Tuning a nanobody against adenosylmethionine decarboxylase

The target is adenosylmethionine decarboxylase, an enzyme of polyamine synthesis, from an unclassified Tenacibaculum. The sequence used here may be just one domain of the protein.

Target sequence: MKRLGYHGLWEINDSPSELLKFEKTIKPFMDAVADTANLTVLSRNFKQFSPYGVTGVFLLSESHLSIHTWPEHGYAALDLFSCKKFNASLIKELIKEHFETETIVFTSIERGLIDRLELKSQ

The binder is a 112-residue nanobody, numbered sequentially along its chain like the target, with no antibody numbering scheme.

Starting nanobody: EVQLVESGGGLVQAGGSLRLSCVASGITLGNHGLAWYRQPPGNERDWVATIVQTVTIYADSVKGRFTVSRDNAKNTLYLQMNSLEPEDTATYYCWDRKNKIWGQGTLVTVSS

Backbone model:
Amino acid sequence: MKRLGYHGLWEINDSPSELLKFEKTIKPFMDAVADTANLTVLSRNFKQFSPYGVTGVFLLSESHLSIHTWPEHGYAALDLFSCKKFNASLIKELIKEHFETETIVFTSIERGLIDRLELKSQ
Amino acid sequence: EVQLVESGGGLVQAGGSLRLSCVASGITLGNHGLAWYRQPPGNERDWVATIVQTVTIYADSVKGRFTVSRDNAKNTLYLQMNSLEPEDTATYYCWDRKNKIWGQGTLVTVSS
Repeated sequence: MKRLGYHGLWEINDSPSELLKFEKTIKPFMDAVADTANLTVLSRNFKQFSPYGVTGVFLLSESHLSIHTWPEHGYAALDLFSCKKFNASLIKELIKEHFETETIVFTSIERGLIDRLELKSQ
Repeated sequence: EVQLVESGGGLVQAGGSLRLSCVASGITLGNHGLAWYRQPPGNERDWVATIVQTVTIYADSVKGRFTVSRDNAKNTLYLQMNSLEPEDTATYYCWDRKNKIWGQGTLVTVSS
């Protein structure tokens, strides 16, 4: 089965609110995820919401990495879409240590499933 | 039992360097996550850096100046501190979040 990309979605729950409030905590984490997954960051864009909460989006050579935080819920949504496989288990361990939580739900979605055309032609 | 012992602190002039050690027992550092924190005099502990397996994260205030490394043969985590500033004066601690264990701390004083 041929696929064009891998989309990882992490639901980060039960994180201390303080760790989710400000870009100064979120940016180092995003950089480390990109480094861990051996991704090339082309640009970094952040929005610091008032009074709290952060949206971060990295444009990658390999597609994108993004995070959205809701400190009031102890929750963050992390997205990684990459044309190459990445070590989701290692990223999960990084989340546990940096956001001080064990409550993480990971979903993997394979994107660009073009098997329908290629498998039928074979 | 998990135990963390820091060492290598001392007095250094601004612009100088120090290397701190955190010797771990009761765990194998290879895949185990640890963090460095520091507590400036009269202030709360601030996060400095985290290591998980081979991945490191640094607070922006220290990125480019501090480096975390590991010697698996000695079960020791290091914090190499370069270009030290008076604002880096603090007691430095290892933190193991999973086991909720702090080391005893090692004092770093940076004089101007």

The site is mostly helical. One stretch of the target supplies K27, P28, F29, D31, A32 and T36, and another supplies L90, E93, L94, E97 and H98, followed by a loop carrying E100 and E102. Together they make a partly hydrophobic surface edged with charged, mostly acidic residues.

At the start, the binder's CDR2 covers the hydrophobic part with V52, Q53, V55 and I57, helped by framework W47. Its D60 and K63 form salt bridges with target K27 and D31, and its R97, in CDR3, pairs with target E97 and E102.

All structures and binding effects here are model predictions, so experiments might show something different. Each step makes one or more substitutions in the parent, the best design so far, and is compared with it.

How should we classify the combined effect of V52T, I57K and Y58T on affinity: enhancing, neutral or detrimental? Strongly detrimental, by prediction. The model cannot place this variant with confidence. In the parent, CDR2's V52 rests against target E93, L94 and E97, I57 lies against P28, A32, L94 and H98, and Y58 only grazes P28. Bringing a hydroxyl and a charge into a greasy contact is a plausible cause, though no single substitution can be blamed.

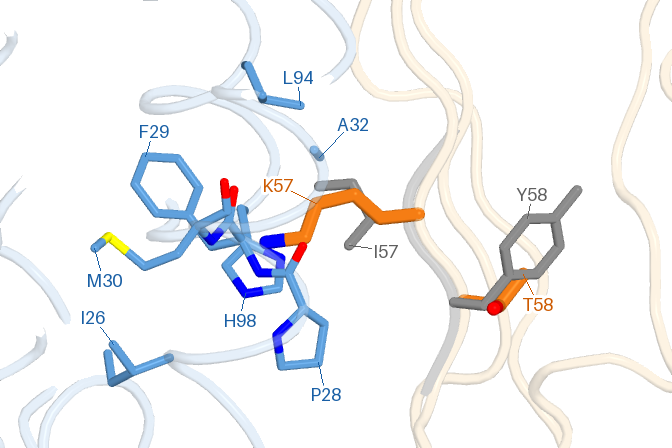
I57K and Y58T laid onto the parent's pose near target P28, A32, L94 and H98, with old side chains gray, new ones orange and target residues blue. These views use one predicted model apiece and draw its polar contacts as dashes; the text follows the consensus of the predictions, so the two can differ.

Suppose someone claims that G33V, T56S and Y58N together make a better binder. Should we agree? No, the variant is predicted to bind far worse, and it has no reliable pose. Binder G33, in CDR1, only brushes target E97, while T56 and Y58 in CDR2 skim A32 and P28. Such light contacts explain little, although valine may need room that glycine does not.

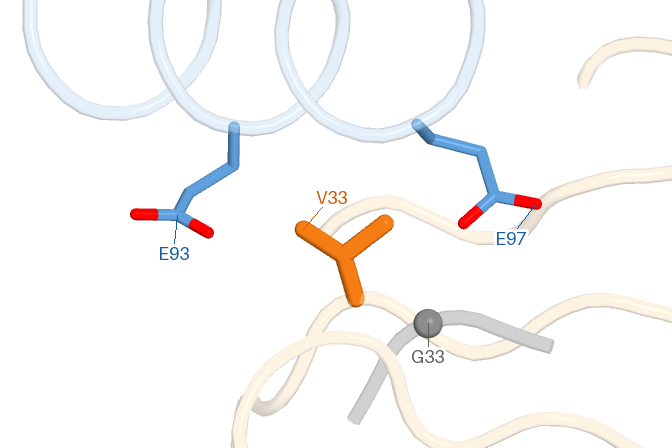
G33V beside target E93 and E97.

Does the I57P variant gain or lose affinity? It loses predicted affinity. Proline keeps contact with target A32 and L94 and picks up D35, but gives up P28 and H98. The binder shifts: its W47 leaves H98, Q53 leaves L90, and D60 swaps target K27 for R44. Proline's compact ring probably cannot span the surface as isoleucine does, and it constrains the backbone too.

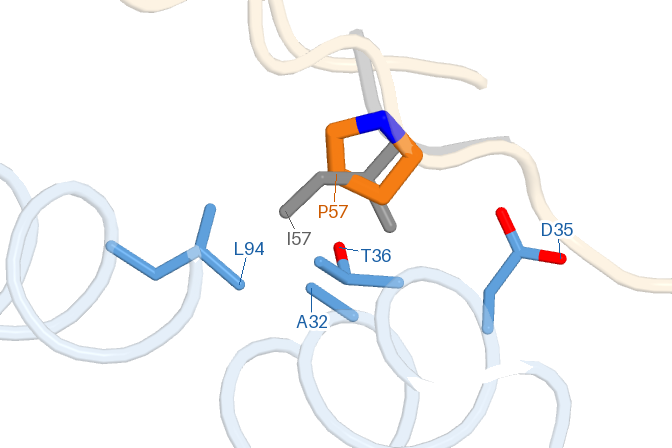
I57P near target A32, D35, T36 and L94, with the old binder laid onto the new pose.

If we introduce T50S, W95V and R97K, should we expect the binder to improve? Yes, an improvement is expected, and all three carry forward. In CDR2, S50 sits more closely against target E97 than threonine did. Position 95, in CDR3, makes no lasting target contact either way. Binder K97 trades arginine's salt bridges to E97 and E102 for one to E100 and a hydrogen bond to the E97 backbone, while K63 gains a salt bridge to target D35. Lysine may fit this acidic edge better, but this step cannot divide the credit.

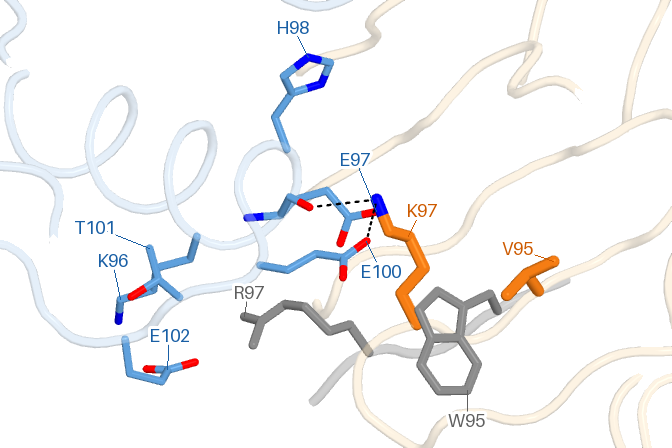
R97K and W95V, with target E97, H98, E100 and E102 among the residues drawn.

Is H32R enhancing, neutral or detrimental? The prediction is enhancing, so R32 joins the parent. Neither histidine nor arginine holds a steady target contact from this CDR1 position, though binder K97 now also lies against target E97. The benefit may be indirect, through loop shape or extra positive charge near an acidic surface.

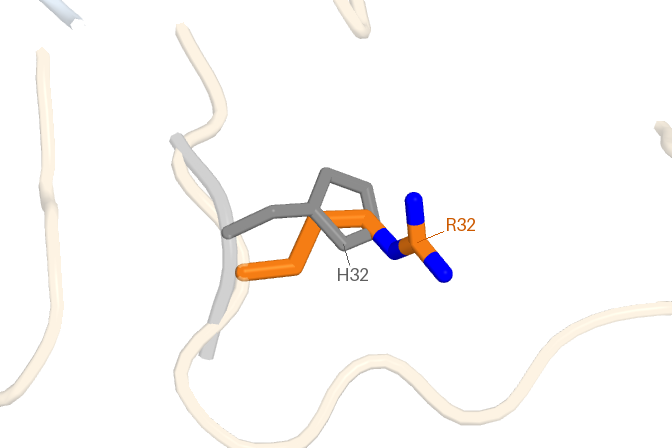
H32R, with no target residue close enough to draw.

Would you agree that G33T makes a better binder than the parent? The model disagrees, predicting much weaker binding. Threonine presses against target E97, which glycine hardly reached, and E97 gains a hydrogen bond from binder S50 and a salt bridge from K97. But binder I57 loses target H98. The added contacts may come at the cost of how CDR2 sits.

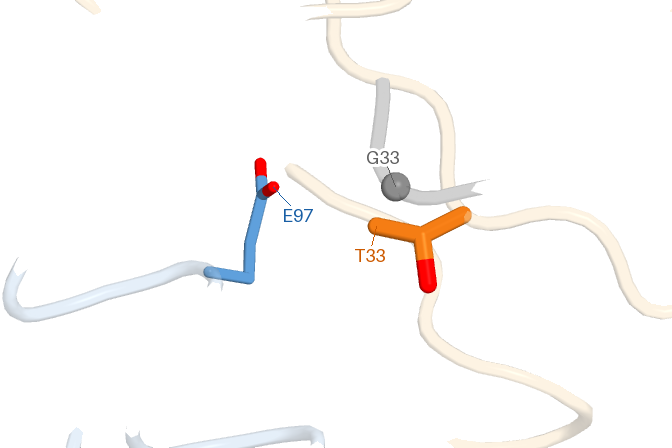
G33T next to target E97.

Do G33H, L34G and S50Y together gain or lose affinity? They lose a great deal of predicted affinity, and no trustworthy pose emerges. All three positions, the first two in CDR1, lie at the fringe of target E97 in the parent. Two new rings could crowd that glutamate, and removing leucine could loosen the nanobody's own fold, but these effects cannot be separated.

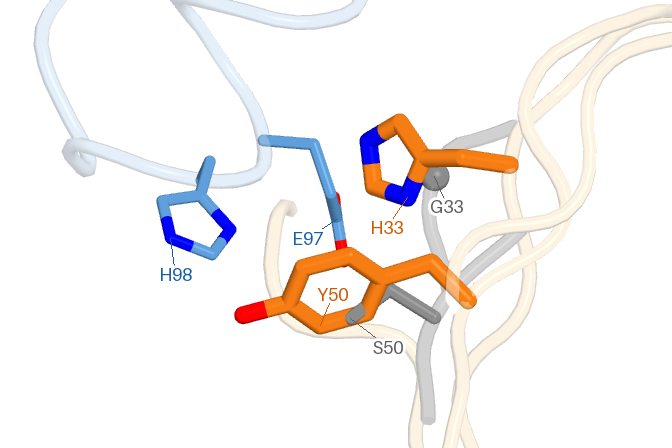
S50Y and G33H near target E97 and H98.

Should we expect K97N to improve the binder? No, expect a steep decline. Asparagine still touches target E100, but the salt bridge is gone, as are lysine's contacts with E97. The pose shifts, separating binder I57 from target H98 and K63 from D31. A short, neutral side chain seems unable to anchor CDR3 to this acidic loop.

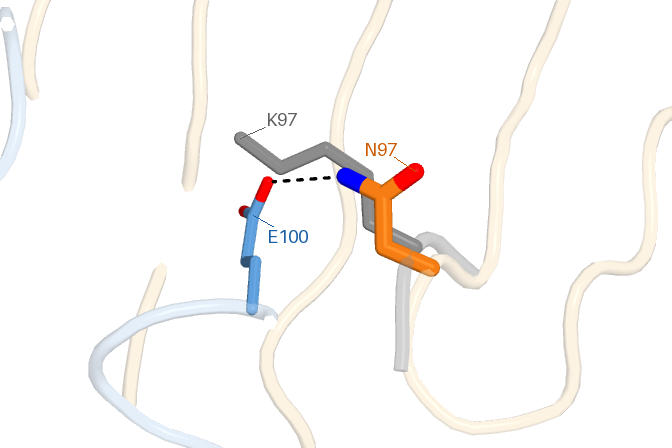
K97N beside target E100, with the old binder laid onto the new pose.

Where does G33Q fall: enhancing, neutral or detrimental? It is predicted to be highly detrimental. Glutamine reaches further than glycine, hydrogen bonding to target E93 and leaning on E97, and binder K97 gains a salt bridge to E97. Yet I57 again lets go of target H98, as it did with threonine at 33. A new hydrogen bond need not mean a better interface.

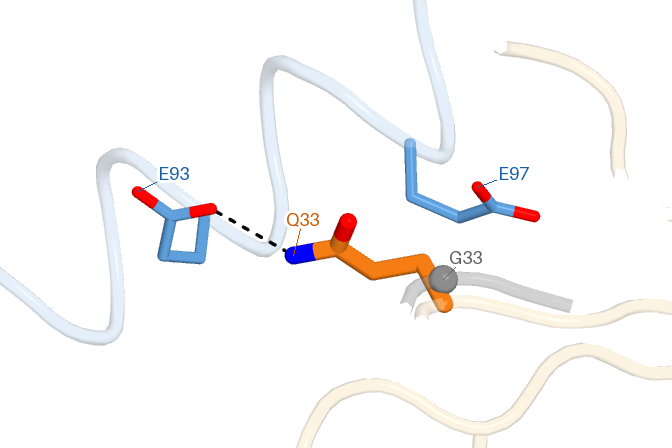
G33Q with target E93 and E97.

Take the claim that V55Y binds better than the parent. Does it hold? No, computed binding is far worse. Valine in CDR2 nestles among target T36, L90 and L94. Tyrosine instead touches P28, F29, A32, L94, E97 and H98, with hydrogen bonds to H98 and the F29 backbone, but it does so in a different pose. The ring is probably too large for valine's niche, so its contacts come with losing the original fit.

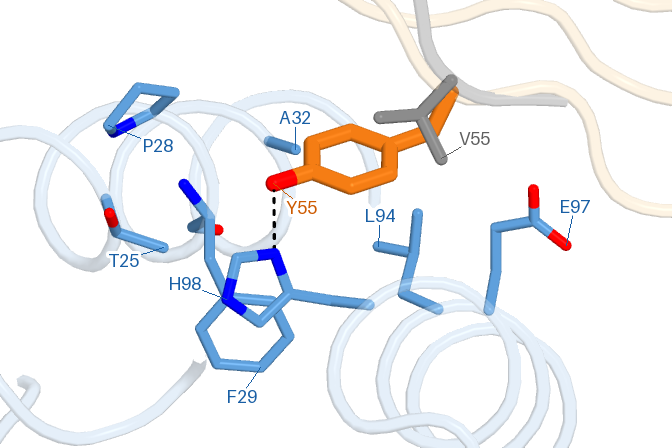
V55Y among target P28, F29, A32, L94, E97 and H98, with the old binder laid onto the new pose.

Is affinity gained or lost with T56F? It is lost, according to the model. Both side chains make only glancing contact with target A32, so the contacts do not explain the decline. Phenylalanine may simply leave a hydrophobic ring exposed on CDR2.

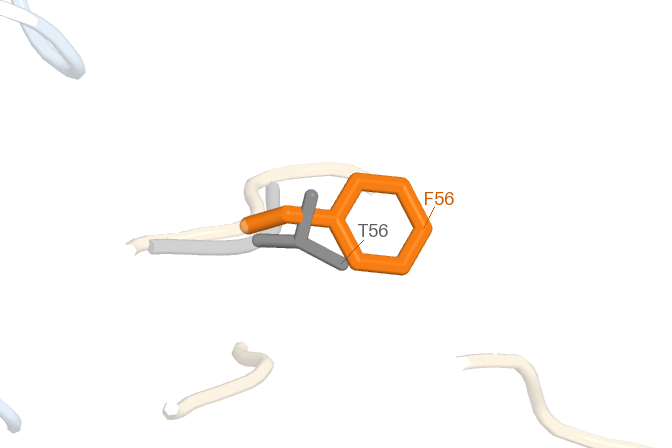
T56F, with no target residue near enough to show.

If we make S50T, should the binder improve? No, a large decline is expected. The restored threonine bears on target E97, which serine only skims in the current parent, and binder K97 stops resting against that glutamate. The extra methyl group may crowd the spot. This reversal isolates one of the earlier three substitutions and supports serine, at least in this background.

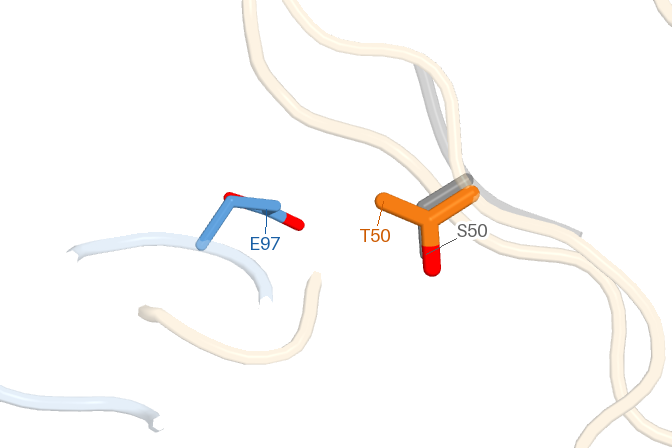
S50T against target E97.

How would you classify G33R: enhancing, neutral or detrimental? About neutral in predicted affinity, so the parent keeps glycine. Arginine forms salt bridges with target E93, E97 and E102, though it also comes close to the like-charged K96. Binder K97 gains a salt bridge to E97, and I57 keeps H98. Favorable charge pairing may just offset the repulsion and the cost of fitting a side chain here.

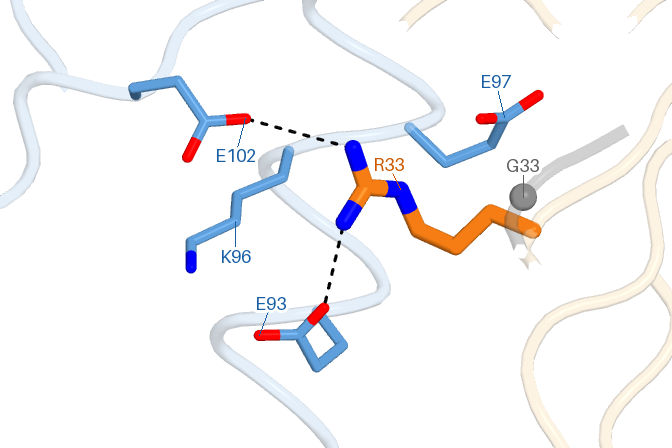
G33R among target E93, K96, E97 and E102.

Can we agree that G33H on its own makes a better binder? No, it is predicted to bind much worse. Unlike glycine, histidine touches and hydrogen bonds to target E93, and binder K97 again bridges to E97, but I57 loses H98. Threonine, glutamine and histidine all share that loss, while arginine avoids it. This suggests that the far side of the interface matters more than the local gains.

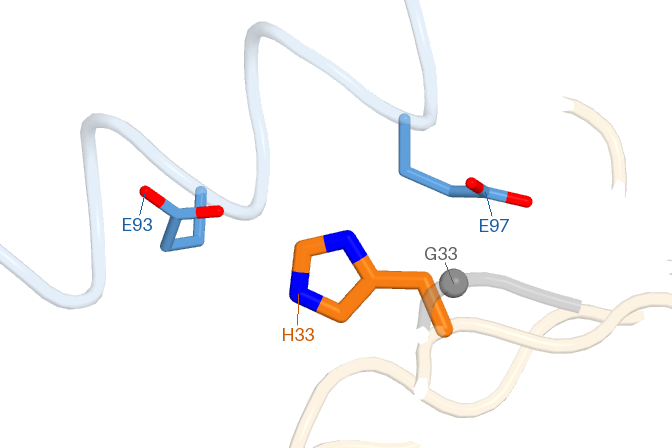
G33H beside target E93 and E97.

Does Y58R gain or lose affinity for the target? It gains predicted affinity, and R58 is carried forward. Arginine, like tyrosine, only grazes target P28, so no new contact accounts for the gain. Longer-range attraction to the acidic site is one possibility.

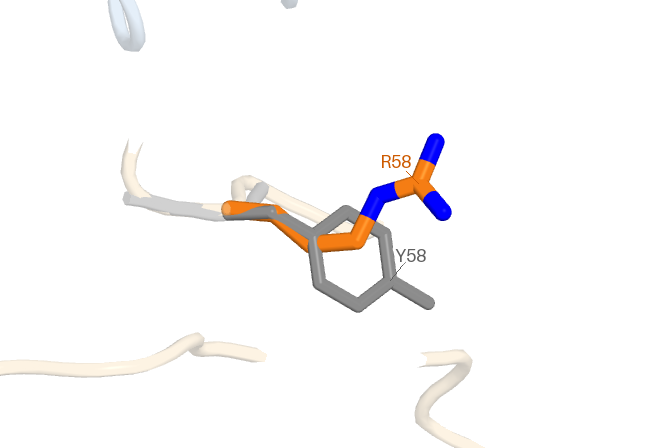
Y58R, with no target residue within drawing range.

With R58F, should we expect an improvement? No, expect a decline, so arginine stays. Phenylalanine has the same faint contact with target P28. Both aromatic residues trail arginine here, which fits a preference for positive charge or a more water-friendly side chain, though the contacts cannot confirm it.

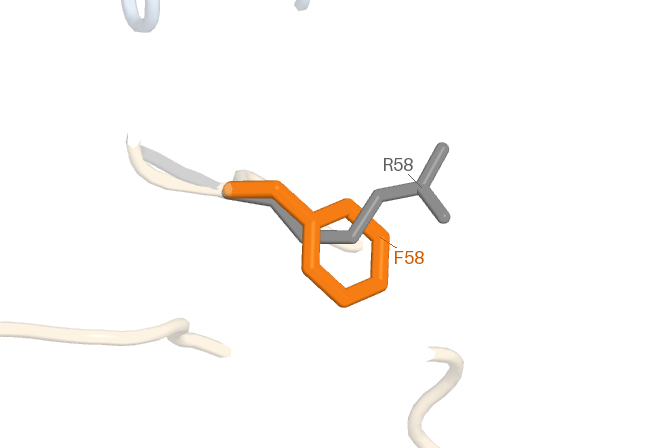
R58F, with no target residue close enough to appear.

Are A35L, I57T and A59V together enhancing, neutral or detrimental? The prediction is severely detrimental, with no dependable pose. In the parent, A35 in CDR1 and A59 in CDR2 lightly touch target E97 and P28, respectively, while I57 covers P28, A32 and H98. Enlarging the alanines may cause crowding, and threonine offers less hydrophobic surface than isoleucine. Any of these could contribute.

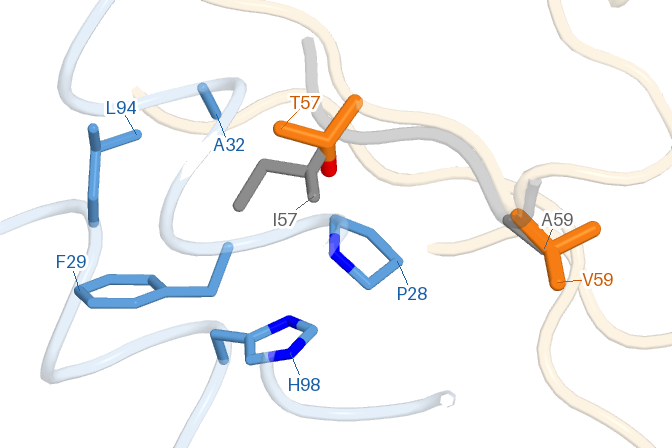
I57T and A59V laid onto the parent's pose near target P28, F29, A32, L94 and H98.

The best design overall carries H32R, T50S, Y58R, W95V and R97K. It is predicted to bind far better than the starting nanobody, with a confidently modelled interface.

Final nanobody: EVQLVESGGGLVQAGGSLRLSCVASGITLGNRGLAWYRQPPGNERDWVASIVQTVTIRADSVKGRFTVSRDNAKNTLYLQMNSLEPEDTATYYCVDKKNKIWGQGTLVTVSS

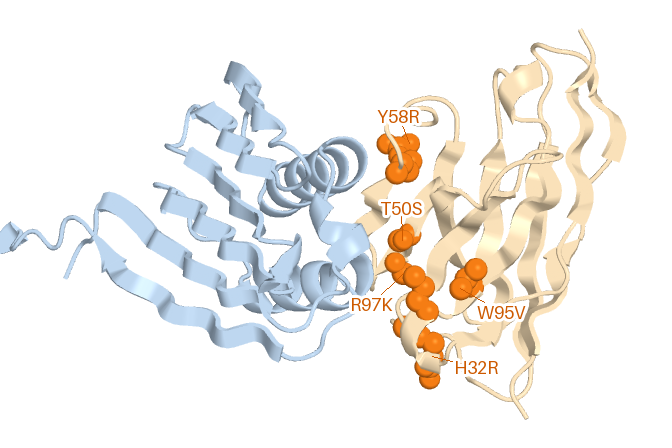
The whole final complex, with the target pale blue, the binder pale orange and side chains that differ from the start as orange spheres.

So what does this target want from a binder? The predictions favor modestly sized hydrophobic side chains in CDR2: V52 against target E93, L94 and E97, V55 among T36, L90 and L94, and I57 across P28, A32 and H98. Binder W47 and Q53, never varied, complete that surface. Around it, they favor complementary charges, with binder K97 reaching target E100 and the E97 backbone, and the unchanged D60 and K63 pairing with K27 and D31. Arginine is favored at binder positions 32 and 58, despite little or no direct contact.

Near target E97, the predictions favor small residues: serine at binder position 50 and glycine at 33, where arginine is the only replacement tried that breaks even. They argue against threonine at either position, glutamine or histidine at 33, tyrosine at 55, phenylalanine at 56 or 58, proline at 57 and asparagine at 97. They also caution against adding polar contacts at the price of I57's hold on target H98.